The target is a bacterial nucleotidyltransferase domain-containing protein.

Its sequence: MYNLVGNGYAKSRGPSGMYQHARNVLAQISESLREEFPAEIVTIRAFGSRVRGDHSGGSDFDVLVVVRKRMIPLEERIIDRFVEYEMSSGISFEPVIKSSESFEQEKRHGTLFYENVMNEGIPV

The starting nanobody, numbered sequentially along its chain: EVQLVESGGGLVQAGGSLRLFCAASGFELKNFPIAWLRQAPGKRREWVALILSRGRTTYADSVKDRFTISRDNAKNTVSLQMNSLKPEDTAIYFCARANGVSNRLWGQGTQVTVSS

Every structure and binding outcome here is a prediction, and none has been measured.

We begin with Leu50Phe, in the nanobody's CDR2, and predicted affinity is lower. Neither the leucine version nor the phenylalanine version settles into a reliable pose, so there are no contacts to explain the difference. We keep the starting sequence.

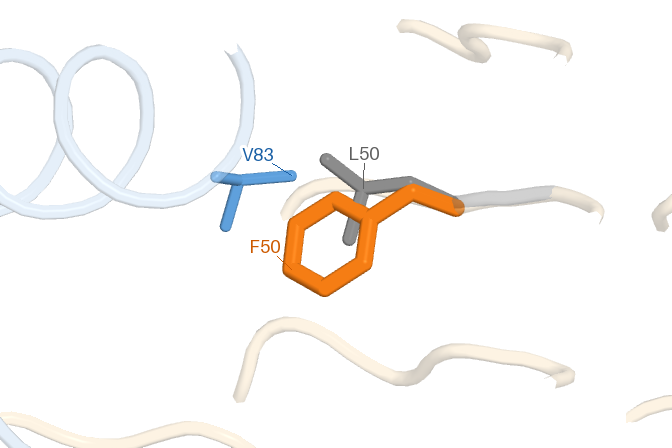
Leu50Phe near target Val83, with the old binder laid onto the new pose, the old side chain gray, the new one orange and target residues blue. In every panel, a dashed line is a polar contact in that particular model; a bond that most other predictions lack is treated as absent in the text.

Round two tries Thr58Lys, also in CDR2, which is predicted to boost binding greatly. With threonine the nanobody has no dependable placement. Lysine forms a salt bridge with Glu84 and rests against Met87, both on a target helix. Its charged tip and long hydrocarbon stem suit an acid beside a greasy residue, and that pairing probably anchors the pose. This becomes the best design so far.

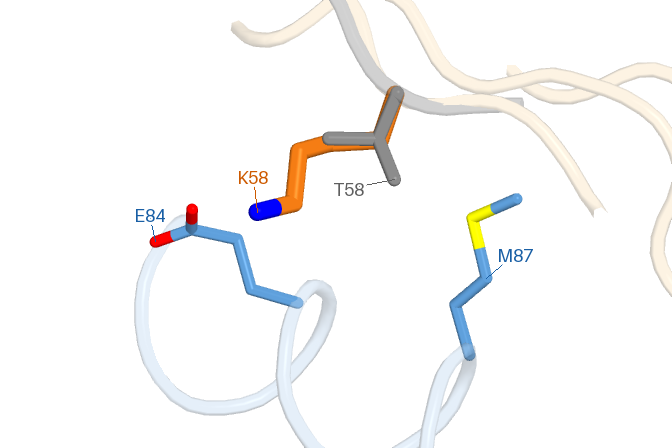
Thr58Lys with target Glu84 and Met87.

Next comes Pro33Thr/Ala98Gly/Ser102Ala, a combination expected to hurt badly. Beforehand, the nanobody's Pro33 in CDR1 lies against target Ile79 and Val83. In CDR3, its Ala98 also meets Val83, and its Ser102 hydrogen-bonds to target Glu94. Afterwards, no pose can be trusted. Losing nonpolar contact or the serine hydroxyl could be responsible, but we cannot separate the changes, and we keep none.

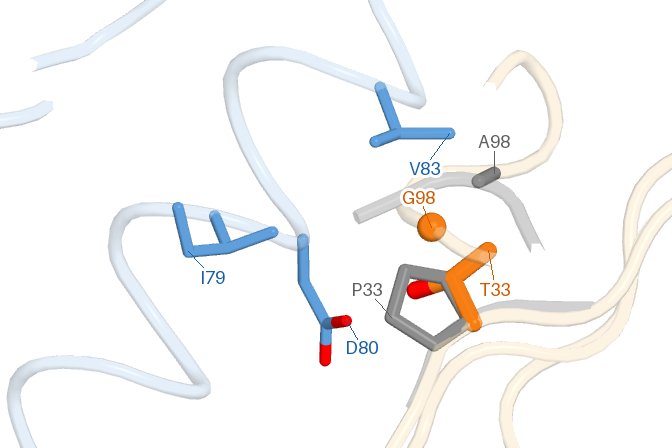
Pro33Thr/Ala98Gly, laid onto the earlier pose, with target Ile79, Asp80 and Val83.

In round four, the CDR3 change Asn99Arg is predicted to improve binding. Asparagine only grazes target Ile79, whereas arginine packs against it. The likely benefit is reach, since arginine's long stem can cover a hydrophobic side chain that a short amide hardly gets to. We carry Arg99 forward.

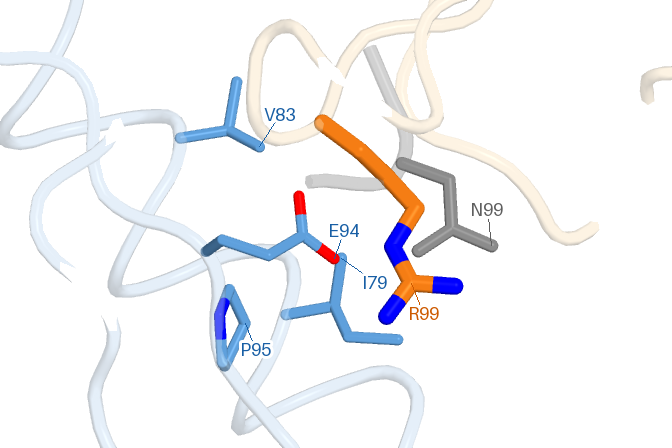
Asn99Arg with target Ile79, Val83, Glu94 and Pro95.

With Asn103His, further along CDR3, predicted affinity is much lower. Asparagine donates a hydrogen bond to Glu94 on a target strand, while histidine makes no lasting contact. The nanobody's Arg99 also comes away from target Ile79, and its Val101 from target Asp60. The ring seems to unsettle the loop where the amide fits, so Asn103 stays.

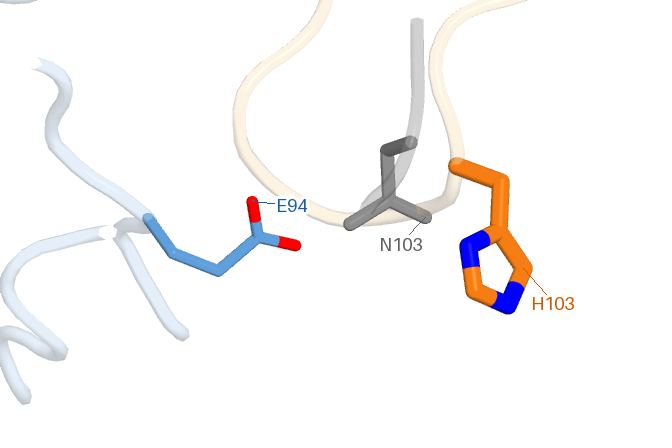
Asn103His with target Glu94.

Round six moves to CDR1, where Asn31Arg is expected to help. The asparagine just brushes target Glu76, but arginine lies along it and forms a salt bridge, plausibly because it brings both length and opposite charge. Elsewhere, the nanobody's Arg99 gains a hydrogen bond to the backbone of target Pro95, while its Val101 stops packing against target Asp60. Arg31 joins the best design so far.

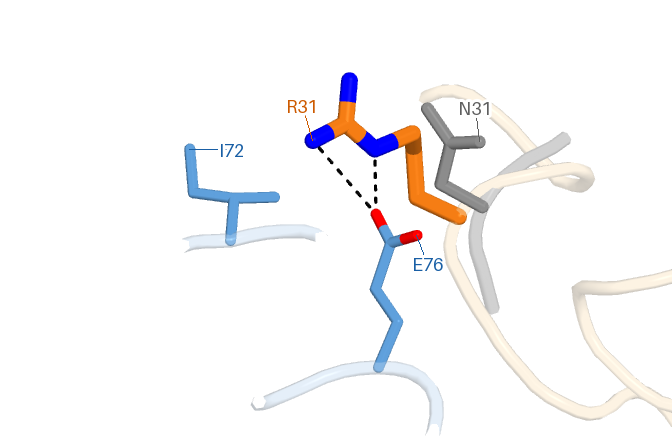
Asn31Arg with target Ile72 and Glu76.

Then we have Ala98Ile, which leaves predicted affinity about the same. Both side chains sit against target Val83, but the surroundings shift. The nanobody's Pro33 and Val101 pick up packing against target Asp80 and Ser92, respectively, while Val101 loses a backbone hydrogen bond to target Asp60. The nanobody's Arg99 gives up a salt bridge with target Glu94 and its bond to Pro95, and approaches the like-charged target Arg70. Gains and losses may cancel, and we keep alanine.

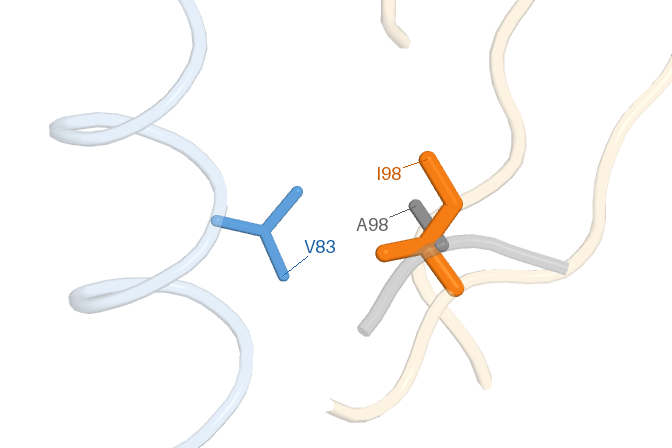
Ala98Ile with target Val83.

Tyr59Asn, in CDR2, is predicted to make little difference to binding. Either residue only skims target Met87, which suggests that this position lies at the rim of the interface, where the aromatic ring contributes little. The change is not adopted.

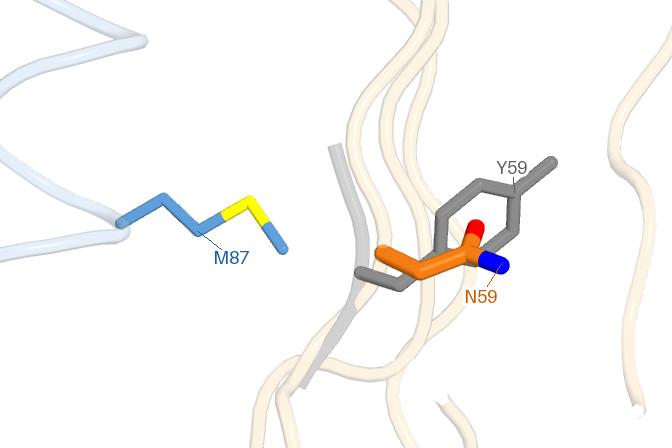
Tyr59Asn with target Met87.

Round nine combines Leu52Tyr/Arg99Tyr/Val101Ile and is predicted to impair binding severely. In the best design so far, Leu52 packs against target Asp80 and Glu84, Arg99 engages target Ile79, Glu94 and Pro95, and Val101 makes backbone hydrogen bonds to target Asp60 and Ser92. The variant has no convincing pose. Tyrosine cannot replace arginine's charge, and added bulk may crowd the other sites, but no single change can be blamed. We drop all three.

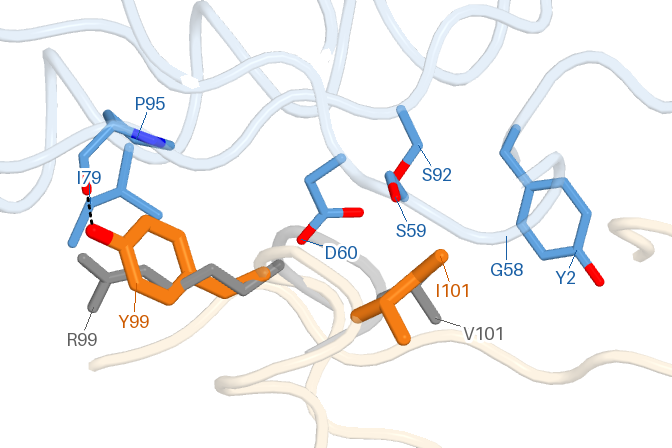
Arg99Tyr/Val101Ile with target residues including Asp60, Ile79, Ser92 and Pro95.

Now take Gly100Val in CDR3, for which predicted affinity is far lower. Glycine lightly touches target Asp60, Glu86, Ser92, Phe93 and Glu94, while valine only brushes Ile79 and Glu94. The nanobody's Pro33 gains contact with target Asp80, but its Arg99 and Val101 lose their hydrogen bonds to target Pro95, Asp60 and Ser92. Glycine's small size and flexibility probably let the loop lie close enough for its neighbours to bond, and we retain it.

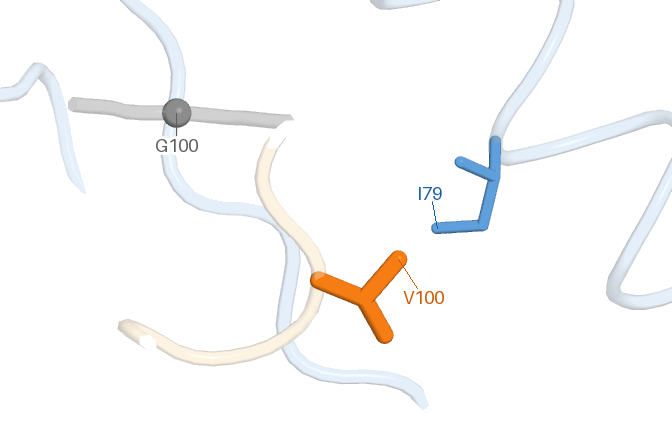
Gly100Val near target Ile79, with the old binder laid onto the new pose.

Arg31His/Pro33Tyr/Lys58Arg is predicted to diminish binding sharply. We start with the nanobody's Arg31 paired with target Glu76, its Pro33 against target Ile79 and Val83, and its Lys58 on target Glu84 and Met87. We end without a credible pose. Histidine is usually uncharged, tyrosine is much larger than proline, and arginine has a broader tip than lysine. Any of these could matter, and the set is discarded.

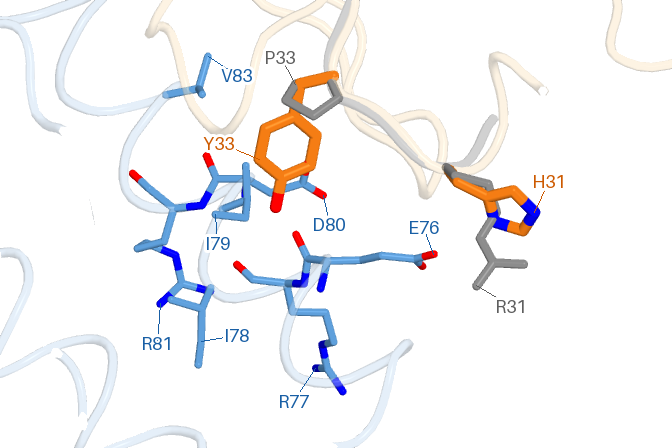
Arg31His/Pro33Tyr, laid onto the earlier pose, with target residues including Glu76, Ile79, Asp80 and Val83.

In round twelve, Arg54Tyr in CDR2 is expected neither to help nor to hurt appreciably. The arginine touches target Arg77, putting positive charges close together. Tyrosine removes that repulsion and lies against target Pro73, Glu76 and Arg77. It looks like a favorable trade, so the contacts do not explain the flat result. Arg54 is kept.

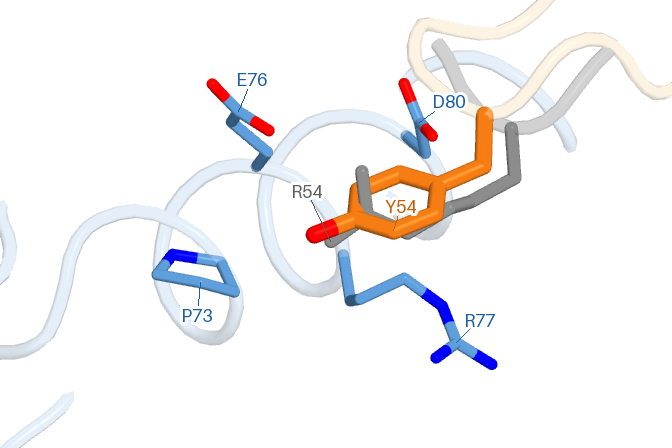
Arg54Tyr with target Pro73, Glu76, Arg77 and Asp80.

Leu52Arg is expected to hurt a great deal. The nanobody's leucine sits against target Asp80 and Glu84, so a positive charge might seem a natural partner, yet with arginine the pose becomes uncertain. Perhaps this spot is too snug for a long side chain whose tip needs water or well-placed partners. We stay with leucine.

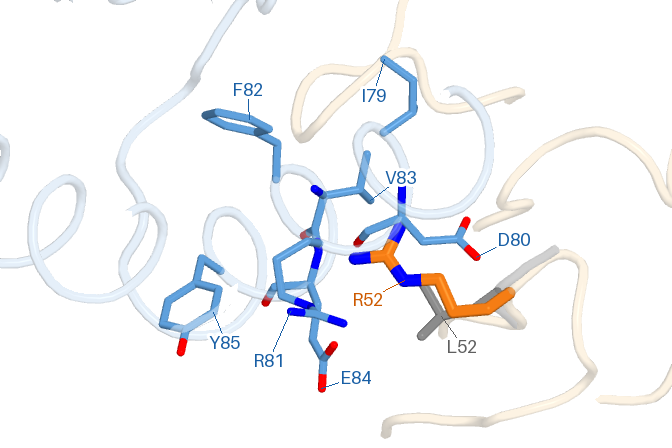
Leu52Arg, laid onto the earlier pose, with target residues including Asp80, Val83 and Glu84.

Round fourteen, Ala98Tyr, gives a much lower predicted affinity. Tyrosine still meets target Val83, and the nanobody's Pro33, Leu50 and Val101 gain packing against target Asp80, Glu84 and Asp60, respectively. However, its Arg99 loses the bonds to target Glu94 and Pro95, and its Lys58 leaves target Met87. Isoleucine costs those same Arg99 bonds and is tolerated, so the larger ring probably disturbs the fit more widely. Alanine remains.

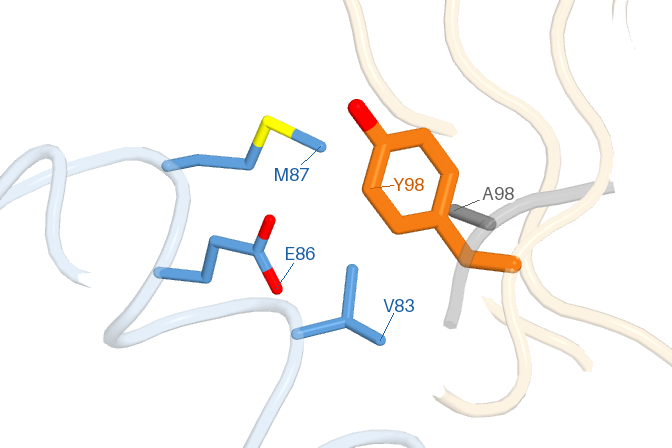
Ala98Tyr with target Val83, Glu86 and Met87.

Ser53Gln, in CDR2, is predicted to impair binding strongly. Serine hydrogen-bonds to target Asp80 through both backbone and side chain. Glutamine does likewise and adds packing against target Glu76 and Asp80, while the nanobody's Ala98 loses touch with target Val83. The longer side chain may nudge the nanobody out of place, though the contacts hardly account for so large a penalty. We keep serine.

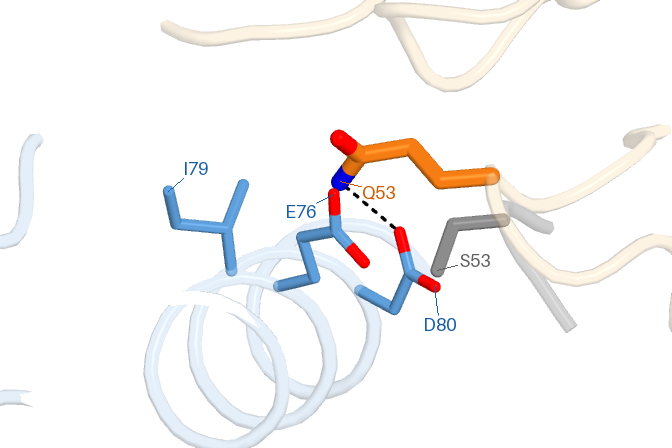
Ser53Gln with target Glu76, Ile79 and Asp80.

For round sixteen the change is Ser102Val, and it is predicted to diminish binding. In the best design so far, this serine bonds through both backbone and hydroxyl to Asp60 in a target loop. Valine keeps only the backbone bond. A nonpolar side chain presumably offers little to a carboxylate, and we set it aside.

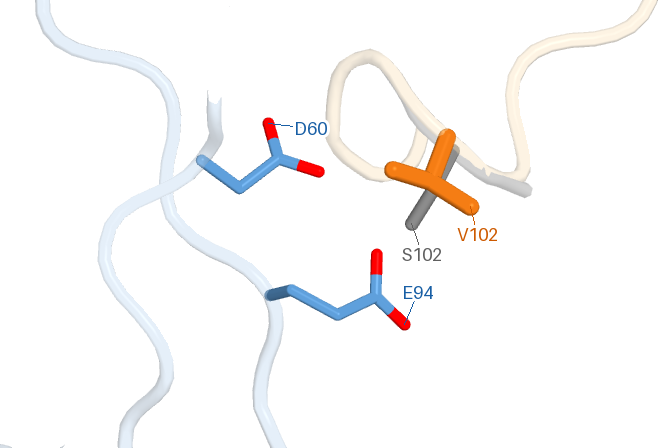
Ser102Val with target Asp60 and Glu94.

Arg54Ser/Arg56Lys/Ser102Arg is predicted to boost binding. In CDR2, Ser54 replaces the like-charge contact with target Arg77 by a backbone hydrogen bond to target Asp80, and the nanobody's Ser53 gains a hydrogen bond to Arg77. Lys56 preserves arginine's salt bridge with target Glu84. In CDR3, Arg102 keeps the backbone bond to target Asp60, forms salt bridges with Asp60 and Asp62, and lies against Glu94. Better charge matching is a plausible reason, although no change can be credited alone. All three are carried forward.

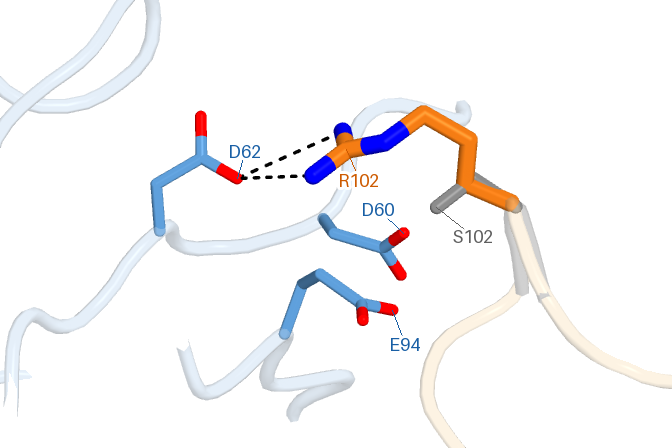
Ser102Arg with target Asp60, Asp62 and Glu94.

That gives us the best design overall, carrying Asn31Arg/Arg54Ser/Arg56Lys/Thr58Lys/Asn99Arg/Ser102Arg, with a confidently modelled interface and a predicted affinity far higher than at the start.

Its sequence: EVQLVESGGGLVQAGGSLRLFCAASGFELKRFPIAWLRQAPGKRREWVALILSSGKTKYADSVKDRFTISRDNAKNTVSLQMNSLKPEDTAIYFCARARGVRNRLWGQGTQVTVSS

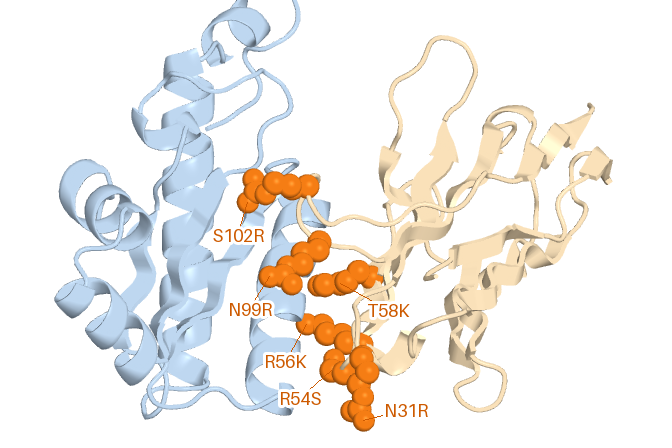
The whole final complex, with the target pale blue, the nanobody pale orange and side chains that differ from the start as orange spheres.

So what does this target want? The predictions favor long, positive side chains that reach its acids. Nanobody Arg31 pairs with target Glu76, Lys56 and Lys58 with Glu84, Arg99 with Glu94, Arg102 with Asp60 and Asp62, and Arg104 with Glu86. Single changes support Arg31, Arg99 and, most strongly, Lys58.

Among those charges, the target's Ile79, Val83 and Met87 take nonpolar contact from the nanobody's Pro33, Leu50, Ala98 and framework Trp47, and from the stems of Lys58 and Arg99. The predictions also favor leucine at nanobody position 52, a small serine at 53 beside target Asp80, glycine at 100, whose backbone pairs with that of target Phe93, and asparagine at 103 facing target Glu94.

The things to avoid, by these predictions, are a large ring at nanobody position 98, histidine at 103, extra bulk at 53 or 100, a nonpolar side chain like valine at 102, and arginine at 52, even with acids nearby.